Q: The target is a regulatory protein, or possibly one domain of it: MKLRIDTSAVSFICTRLPEQRIAFDTGQPKVDRETGQPLWQVQLMALDASGADVIAVTVPGDPSITVGQPTHVEGLVALPWSQEGRSGVAFRANSLRAAGAPLAGVITPPKVGPSSTSPSGTGKPVA

The starting minibinder is: SRRLRREIRRLIRSGRFTADRLARLLRRAGYRIDAKFVSRRGGRPVPPSDASTSQTFTAILAVLRNPAYSREQKRLAARVILRLLEQQ

Modelled complex:
Amino acid sequence: MKLRIDTSAVSFICTRLPEQRIAFDTGQPKVDRETGQPLWQVQLMALDASGADVIAVTVPGDPSITVGQPTHVEGLVALPWSQEGRSGVAFRANSLRAAGAPLAGVITPPKVGPSSTSPSGTGKPVA
Amino acid sequence: SRRLRREIRRLIRSGRFTADRLARLLRRAGYRIDAKFVSRRGGRPVPPSDASTSQTFTAILAVLRNPAYSREQKRLAARVILRLLEQQ
Repeated sequence: MKLRIDTSAVSFICTRLPEQRIAFDTGQPKVDRETGQPLWQVQLMALDASGADVIAVTVPGDPSITVGQPTHVEGLVALPWSQEGRSGVAFRANSLRAAGAPLAGVITPPKVGPSSTSPSGTGKPVA
Repeated sequence: SRRLRREIRRLIRSGRFTADRLARLLRRAGYRIDAKFVSRRGGRPVPPSDASTSQTFTAILAVLRNPAYSREQKRLAARVILRLLEQQ
């Protein structure tokens, strides 16, 4: 069962360098069956008005983001799993990309609207 | 260590948790705060495996420095540092 997550009011920050997922038994890259792309895992801190938590998200393709970078997440889903005596939640996204700043709807902007966009994608706030 | 967690908990409760104070405590405990981290794909050298916790702390401290986050959001982010230390 896939649970679609509403991320419209959530800020994500990359908290660890992305790592390609490798099958431990074969040593070969894990591959997304739908896109054929190698799977990557990214640790993100998810922050909203009520809480913060760290999650590991699997995404097809190299997300090309780094530690501390605000991140846009598209198509985030939770995949609950249960094996006798153990349970958890796996997270997957359709894509991750660098964001310039936290979501504007979370906090009031410092002054003028978003005018500082950088080609690096690290976000350069005017303040 | 138990002393590190107690000190951080005290700062959070009193509202005196700043990025500089937490960074100082974490560095004293041996974490590489504000170090550059590079991917194995495009960078050298490769960091040690326990560097991932230092990466996470560094990213959380960057949240504390960013004025776009509210004080309550920063308090919640600082509590993530404490939770991760308890898992050590």

A: All structures and binding changes here are computed predictions, not measurements.

Q: Is I60M with Y69W an upgrade?

A: No, a large predicted downgrade. In the starting binder, I60 on helix 3 rests against target M45, and loop residue Y69 meets target I13, L47 and P102. The candidate has no reliable modelled placement. Both edits keep hydrophobic character, so shape may be the problem, but either could be responsible.

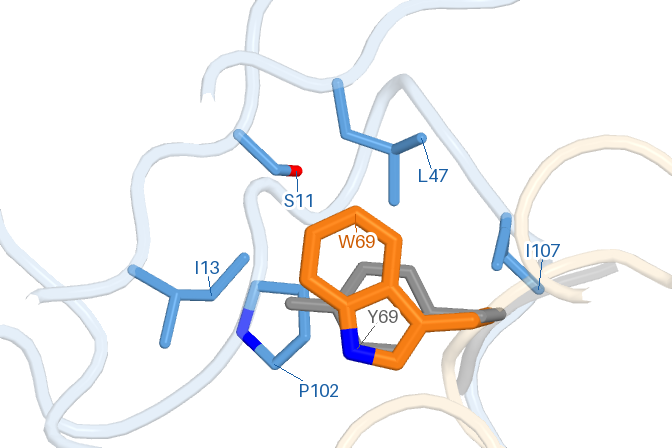
Y69W overlaid on the earlier pose near target I13, L47 and P102, with the old side chain gray, the new one orange and target residues blue. In every panel, a dashed line is a polar contact in that particular model; only those that persist from model to model count as bonds in the text.

Q: Should a candidate with S39F, T56L, N66M and R83F bind worse than the working design?

A: Yes, much worse by prediction, with no dependable pose. Binder loop residues S39 and N66 have no steady target contact to lose. T56 on helix 3, however, hydrogen-bonds to target Q43 and the T15 backbone, and R83 on helix 4 forms a salt bridge with target D53. Leucine and phenylalanine lack those polar groups, a plausible cost.

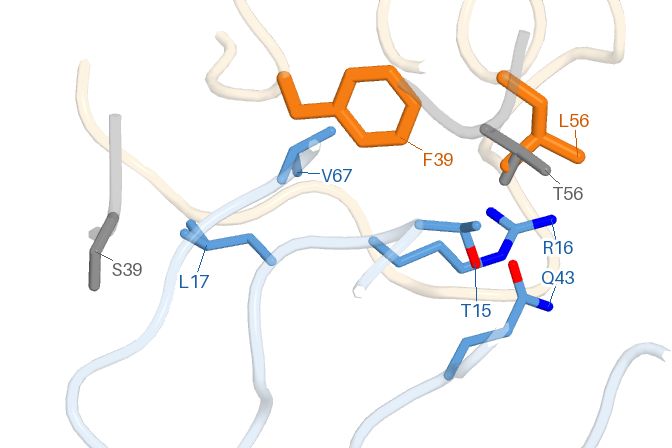
T56L and S39F, with target T15, R16, L17, Q43 and V67.

Q: Would Q55G and A59L be worth keeping?

A: No, predicted binding declines sharply, and the pose becomes uncertain. On the binder's helix 3, Q55 lies against target R16 and V67 and hydrogen-bonds to the L17 backbone, while A59 sits against target T15. Glycine removes a useful side chain and tends to weaken helices, and leucine may be too large for the alanine's space.

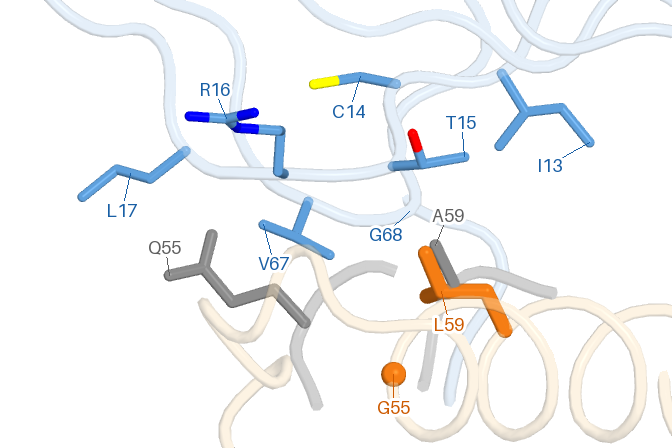
A59L and Q55G, with target T15, R16, L17 and V67.

Q: Can S52A, I60M, A77V and R83M together out-bind the working design?

A: No, the candidate is predicted to fall far short, without a trustworthy placement. Beforehand, binder S52 on helix 3 touches target R16, while I60 and helix 4's A77 both meet target M45. These edits reshape that hydrophobic contact and remove the charge that pairs with target D53, so the cause cannot be isolated.

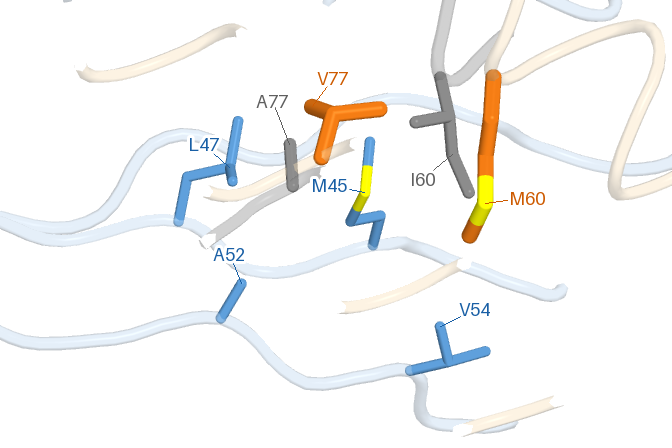
A77V and I60M, with target M45, L47, A52 and V54.

Q: Is A68F with R83L an upgrade?

A: No, a steep downgrade in the prediction, with no settled pose. The binder's small loop residue A68 touches target P102, where a ring may not fit. Leucine at binder position 83 also cannot form the salt bridge to target D53.

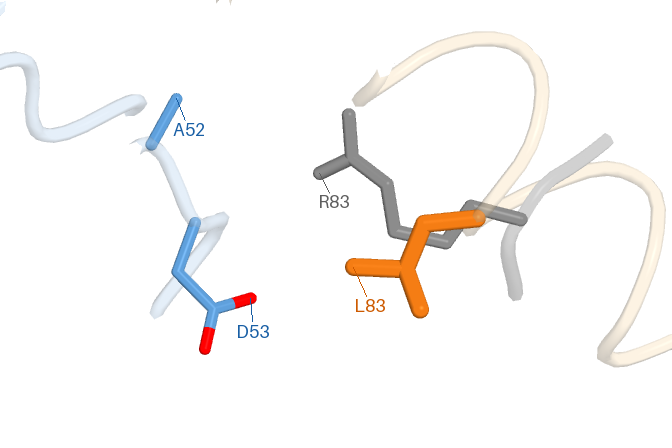
R83L, with target A52 and D53.

Q: Should we expect worse binding from S52Y, Y69M, V80Y and R83M?

A: Yes, far worse in the model, and the binder shifts. Its Y52 keeps target R16 and adds a hydrogen bond to E19. On helix 4, Y80 extends valine's contacts with target M45 and A52 to D53 and V54. But binder M69 retains only target I13, and M83 loses the salt bridge.

Elsewhere, binder Q55 leaves target R16, T56 loses its backbone-to-backbone bond with target T15, and A77 leaves target M45. The losses seem to outweigh the gains.

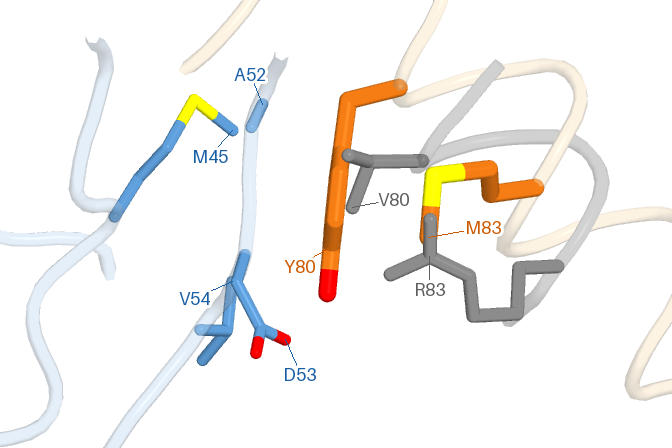
V80Y and R83M, with target M45, A52, D53 and V54.

Q: If Q73D and L76V were adopted, would binding benefit?

A: No, predicted binding drops heavily. Both sit on the binder's helix 4. Q73 leans on target L47, whereas the shorter D73 has no steady contact. V76 keeps leucine's contact with target G51 and adds L47 and A52, so touching more residues is not enough. Aspartate's charge may suit this area poorly, with target D48 nearby, and valine is less favorable in helices.

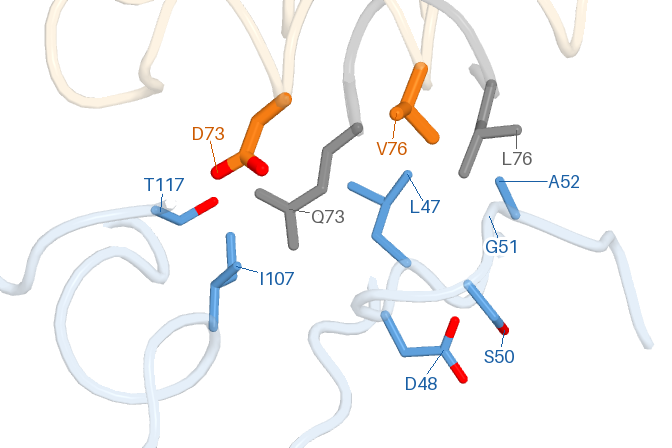
L76V and Q73D, with target L47, D48, G51 and A52.

Q: Can T56Q with Y69T beat the working design?

A: No, it is predicted to fall well short, and its position is unresolved. Glutamine is polar, but its length may upset binder T56's close fit with target T15 and Q43. Threonine at binder position 69 probably cannot cover target I13, L47 and P102 as the ring does.

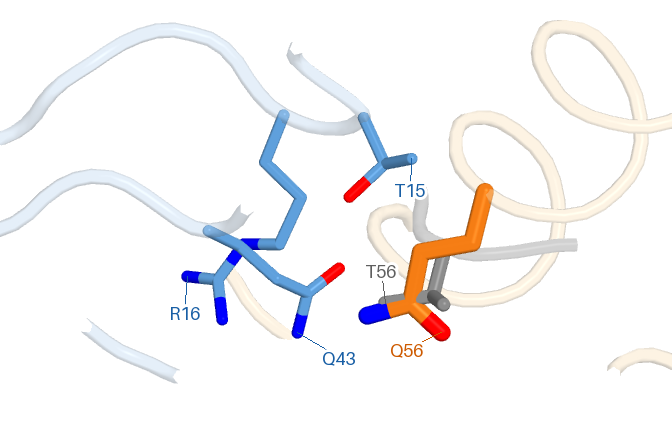
T56Q, with target T15, R16 and Q43.

Q: Are V38W, R41L, A68Y and S70F an upgrade?

A: No, a major predicted downgrade, with no credible pose. All lie in binder loops: V38 only grazes target L17, A68 meets target P102, and R41 and S70 have no steady partner. Added bulk might crowd the interface or alter the loops, but these sparse contacts do not explain the result.

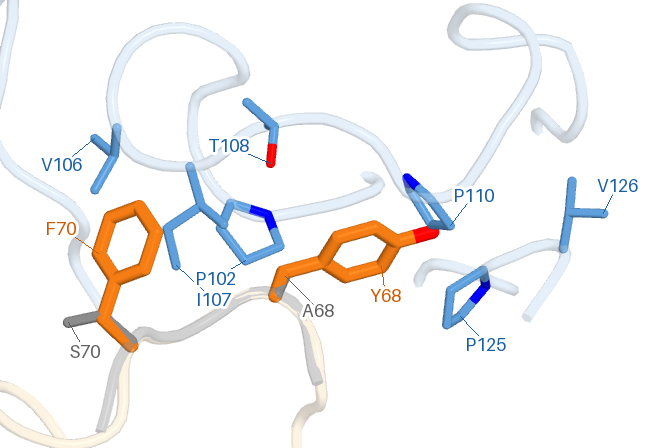
A68Y and S70F overlaid on the earlier pose, with target P102, V106 and I107.

Q: Should F37S with S52K bind worse than the working design?

A: No, it is predicted to bind much better, and it becomes the working design. In a binder loop, S37 gives up phenylalanine's contact with target L17. Binder K52 keeps serine's contact with target R16 and adds a backbone hydrogen bond with it, plus a salt bridge to target E19. The pose shifts, bringing binder A62 against target L103.

Lysine's reach and positive charge suit the acidic E19 and offer a likely explanation, though neither edit appears alone.

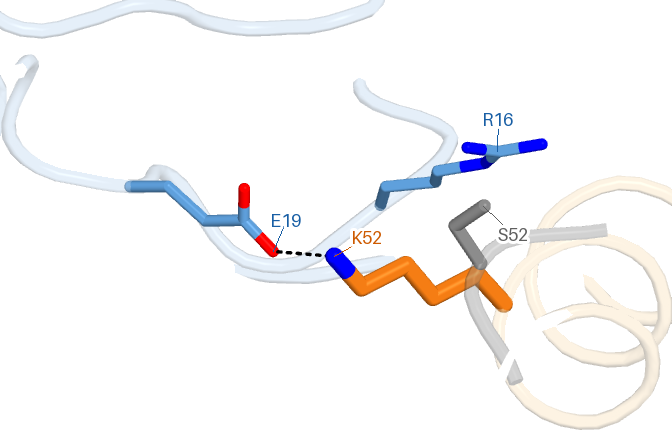
S52K, with target R16 and E19.

Q: Would T56V and R83Y be worth keeping?

A: No, computed binding declines greatly, leaving no reliable pose. In the working design, binder T56 hydrogen-bonds to target R16 and Q43 as well as the T15 backbone. Binder R83 bonds to the target A52 backbone alongside its salt bridge with D53. Valine mimics threonine's shape without its hydroxyl, and tyrosine lacks arginine's charge, so lost polar interactions are a reasonable suspect.

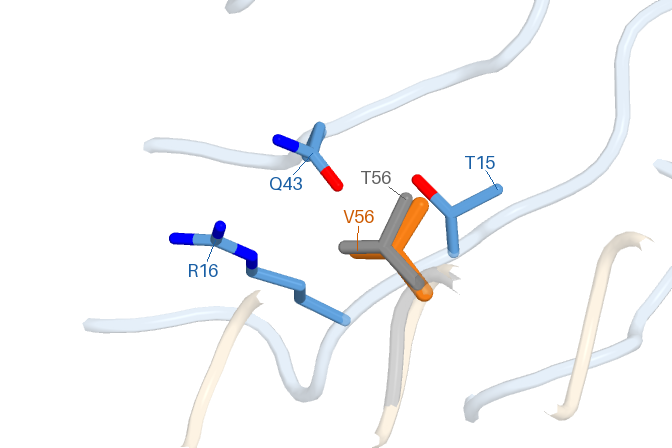
T56V overlaid on the earlier pose, with target T15, R16 and Q43.

Q: Can Q73V with L76V out-bind the working design?

A: No, it trails far behind in the prediction and has no clear placement. Binder Q73 and L76 both touch target L47, and L76 also meets target G51. Valines shorten their reach and branch close to the backbone, which may strain helix 4.

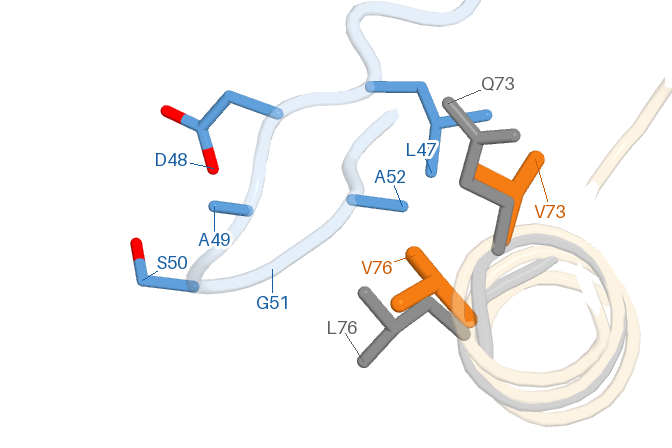
L76V and Q73V overlaid on the earlier pose, with target L47 and G51.

Q: Is the combination of Q55Y, T56N, N66R and R83M an upgrade?

A: No, a large modelled downgrade, with the pose in doubt. Binder N66 only brushes target L103, but the other edits replace the residues bonding to target T15, R16, L17, Q43, A52 and D53. Tyrosine and asparagine can form hydrogen bonds, though perhaps not with the geometry needed.

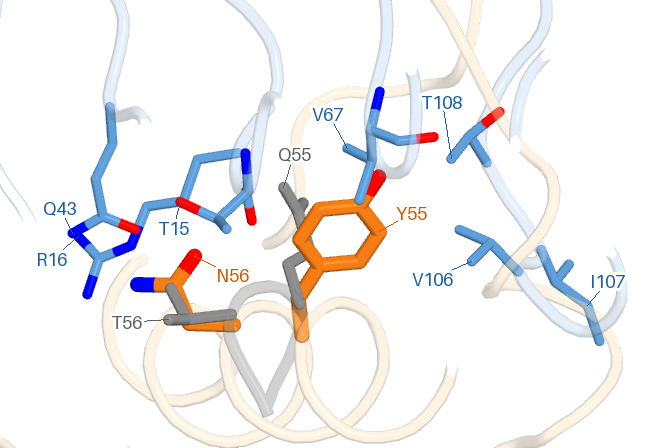
Q55Y and T56N overlaid on the earlier pose, with target T15, R16, Q43 and V67.

Q: Should A62G with A77V bind worse?

A: No, about the same by prediction, so the working design stays. On the binder's helix 3, G62 loses alanine's contact with target L103. Binder V77 keeps target M45 and adds L47, while V80 loses M45. The changes may offset each other, and valine at 77 appears tolerable in this setting.

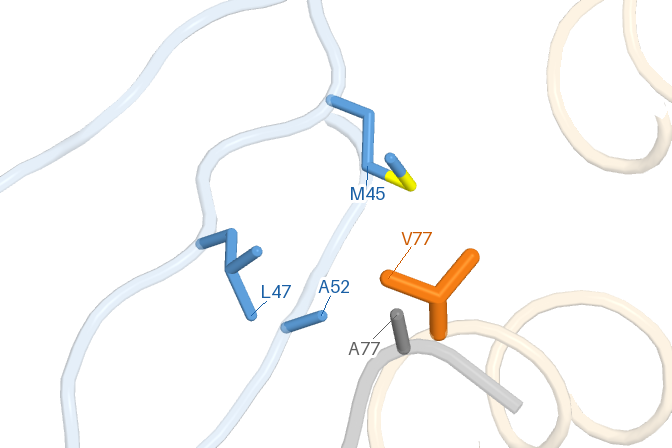
A77V, with target M45, L47 and A52.

Q: Would A62V and N66T be worth adopting?

A: No, predicted binding falls steeply, and no convincing pose emerges. Binder A62 touches target L103, and N66 skims it. Both replacements branch near the backbone, which could disturb the end of helix 3 and the following loop, but the contacts leave the cause open.

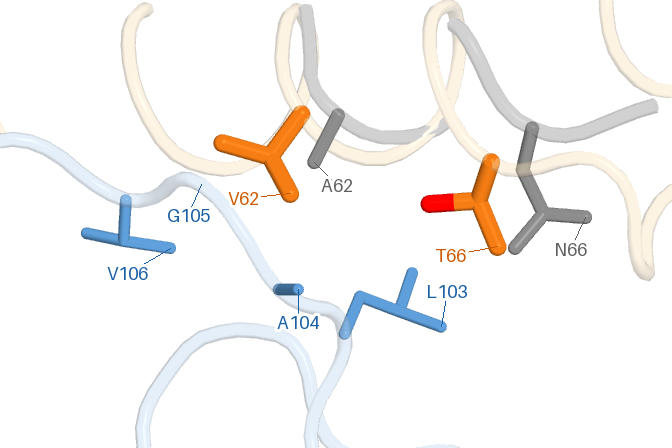
A62V and N66T, with target L103, A104, G105 and V106.

Q: Can A62M, E72Q, Q73M and L76N together out-bind the working design?

A: Yes, they are predicted to, and this candidate becomes the working design. Binder M62 reaches target G105 as well as L103. On helix 4, Q72 touches target A49, where glutamate had no steady contact, and M73 keeps target L47 while adding D48. Binder N76 gives up target L47 but keeps G51 and hydrogen-bonds to the D48 and A49 backbone. Elsewhere, binder I33 gains target V106, and V80 loses target M45.

Flexible methionines may fit where valines do not, and asparagine's amide suits exposed backbone. The credit belongs to the set.

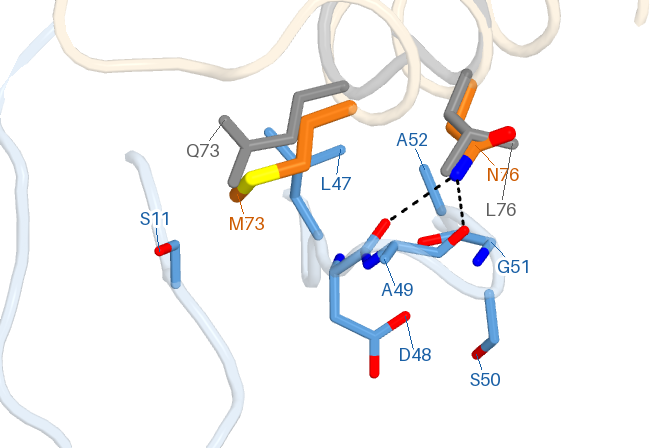
L76N and Q73M, with target L47, D48, A49 and G51.

Q: Are R40V, Q55L, A59N and Q72W an upgrade?

A: No, a severe predicted downgrade, without a dependable pose. Binder loop residue R40 has no steady contact. Leucine cannot reproduce binder Q55's side-chain hydrogen bonding near target L17, while asparagine at 59 may crowd target T15 and tryptophan at 72 may crowd target A49.

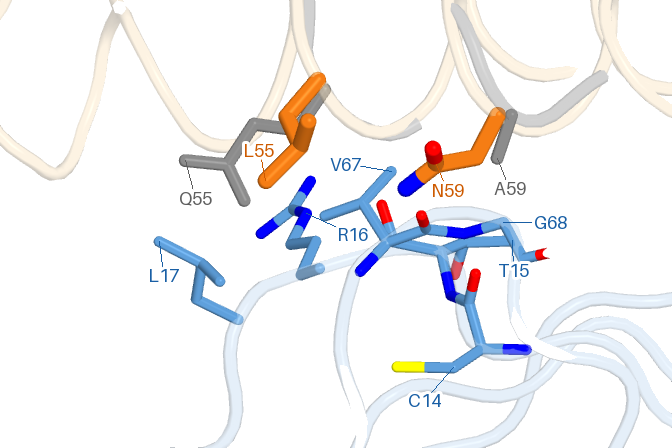
A59N and Q55L overlaid on the earlier pose, with target T15, R16, L17 and V67.

Q: Which design comes out best?

A: The one carrying F37S, S52K, A62M, E72Q, Q73M and L76N. It has a confidently modelled interface and is predicted to bind far better than the start: SRRLRREIRRLIRSGRFTADRLARLLRRAGYRIDAKSVSRRGGRPVPPSDAKTSQTFTAILMVLRNPAYSRQMKRNAARVILRLLEQQ

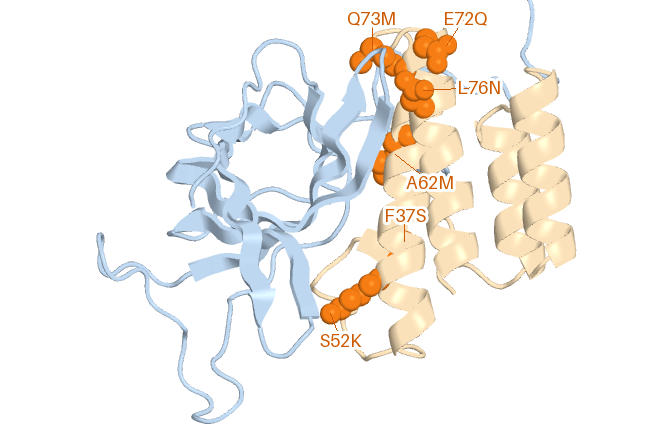
The final complex, with the target pale blue, the binder pale orange and the side chains that differ from the start as orange spheres.

Q: What does this target want from a binder?

A: The predictions favor polar anchors around a close-fitting hydrophobic center. The binder's anchors are a long positive side chain at 52 for target E19, glutamine at 55 for the target L17 backbone, threonine at 56 for target T15, R16 and Q43, asparagine at 76 for the target D48 and A49 backbone, and arginine at 83 for target D53.

In the center, binder I60, V63, Y69, M73 and a small residue at 77 cover target I13, M45 and L47, with little A59 against target T15. Binder M62 meets target L103 and G105, while I33, L61 and R65 meet target V106.

The predictions argue against replacing Q55, T56, Y69 or R83, enlarging A59, placing aromatic rings at 68, or using valine at 62, 73 or 76. Every candidate combines edits, so these preferences remain inferences about individual positions.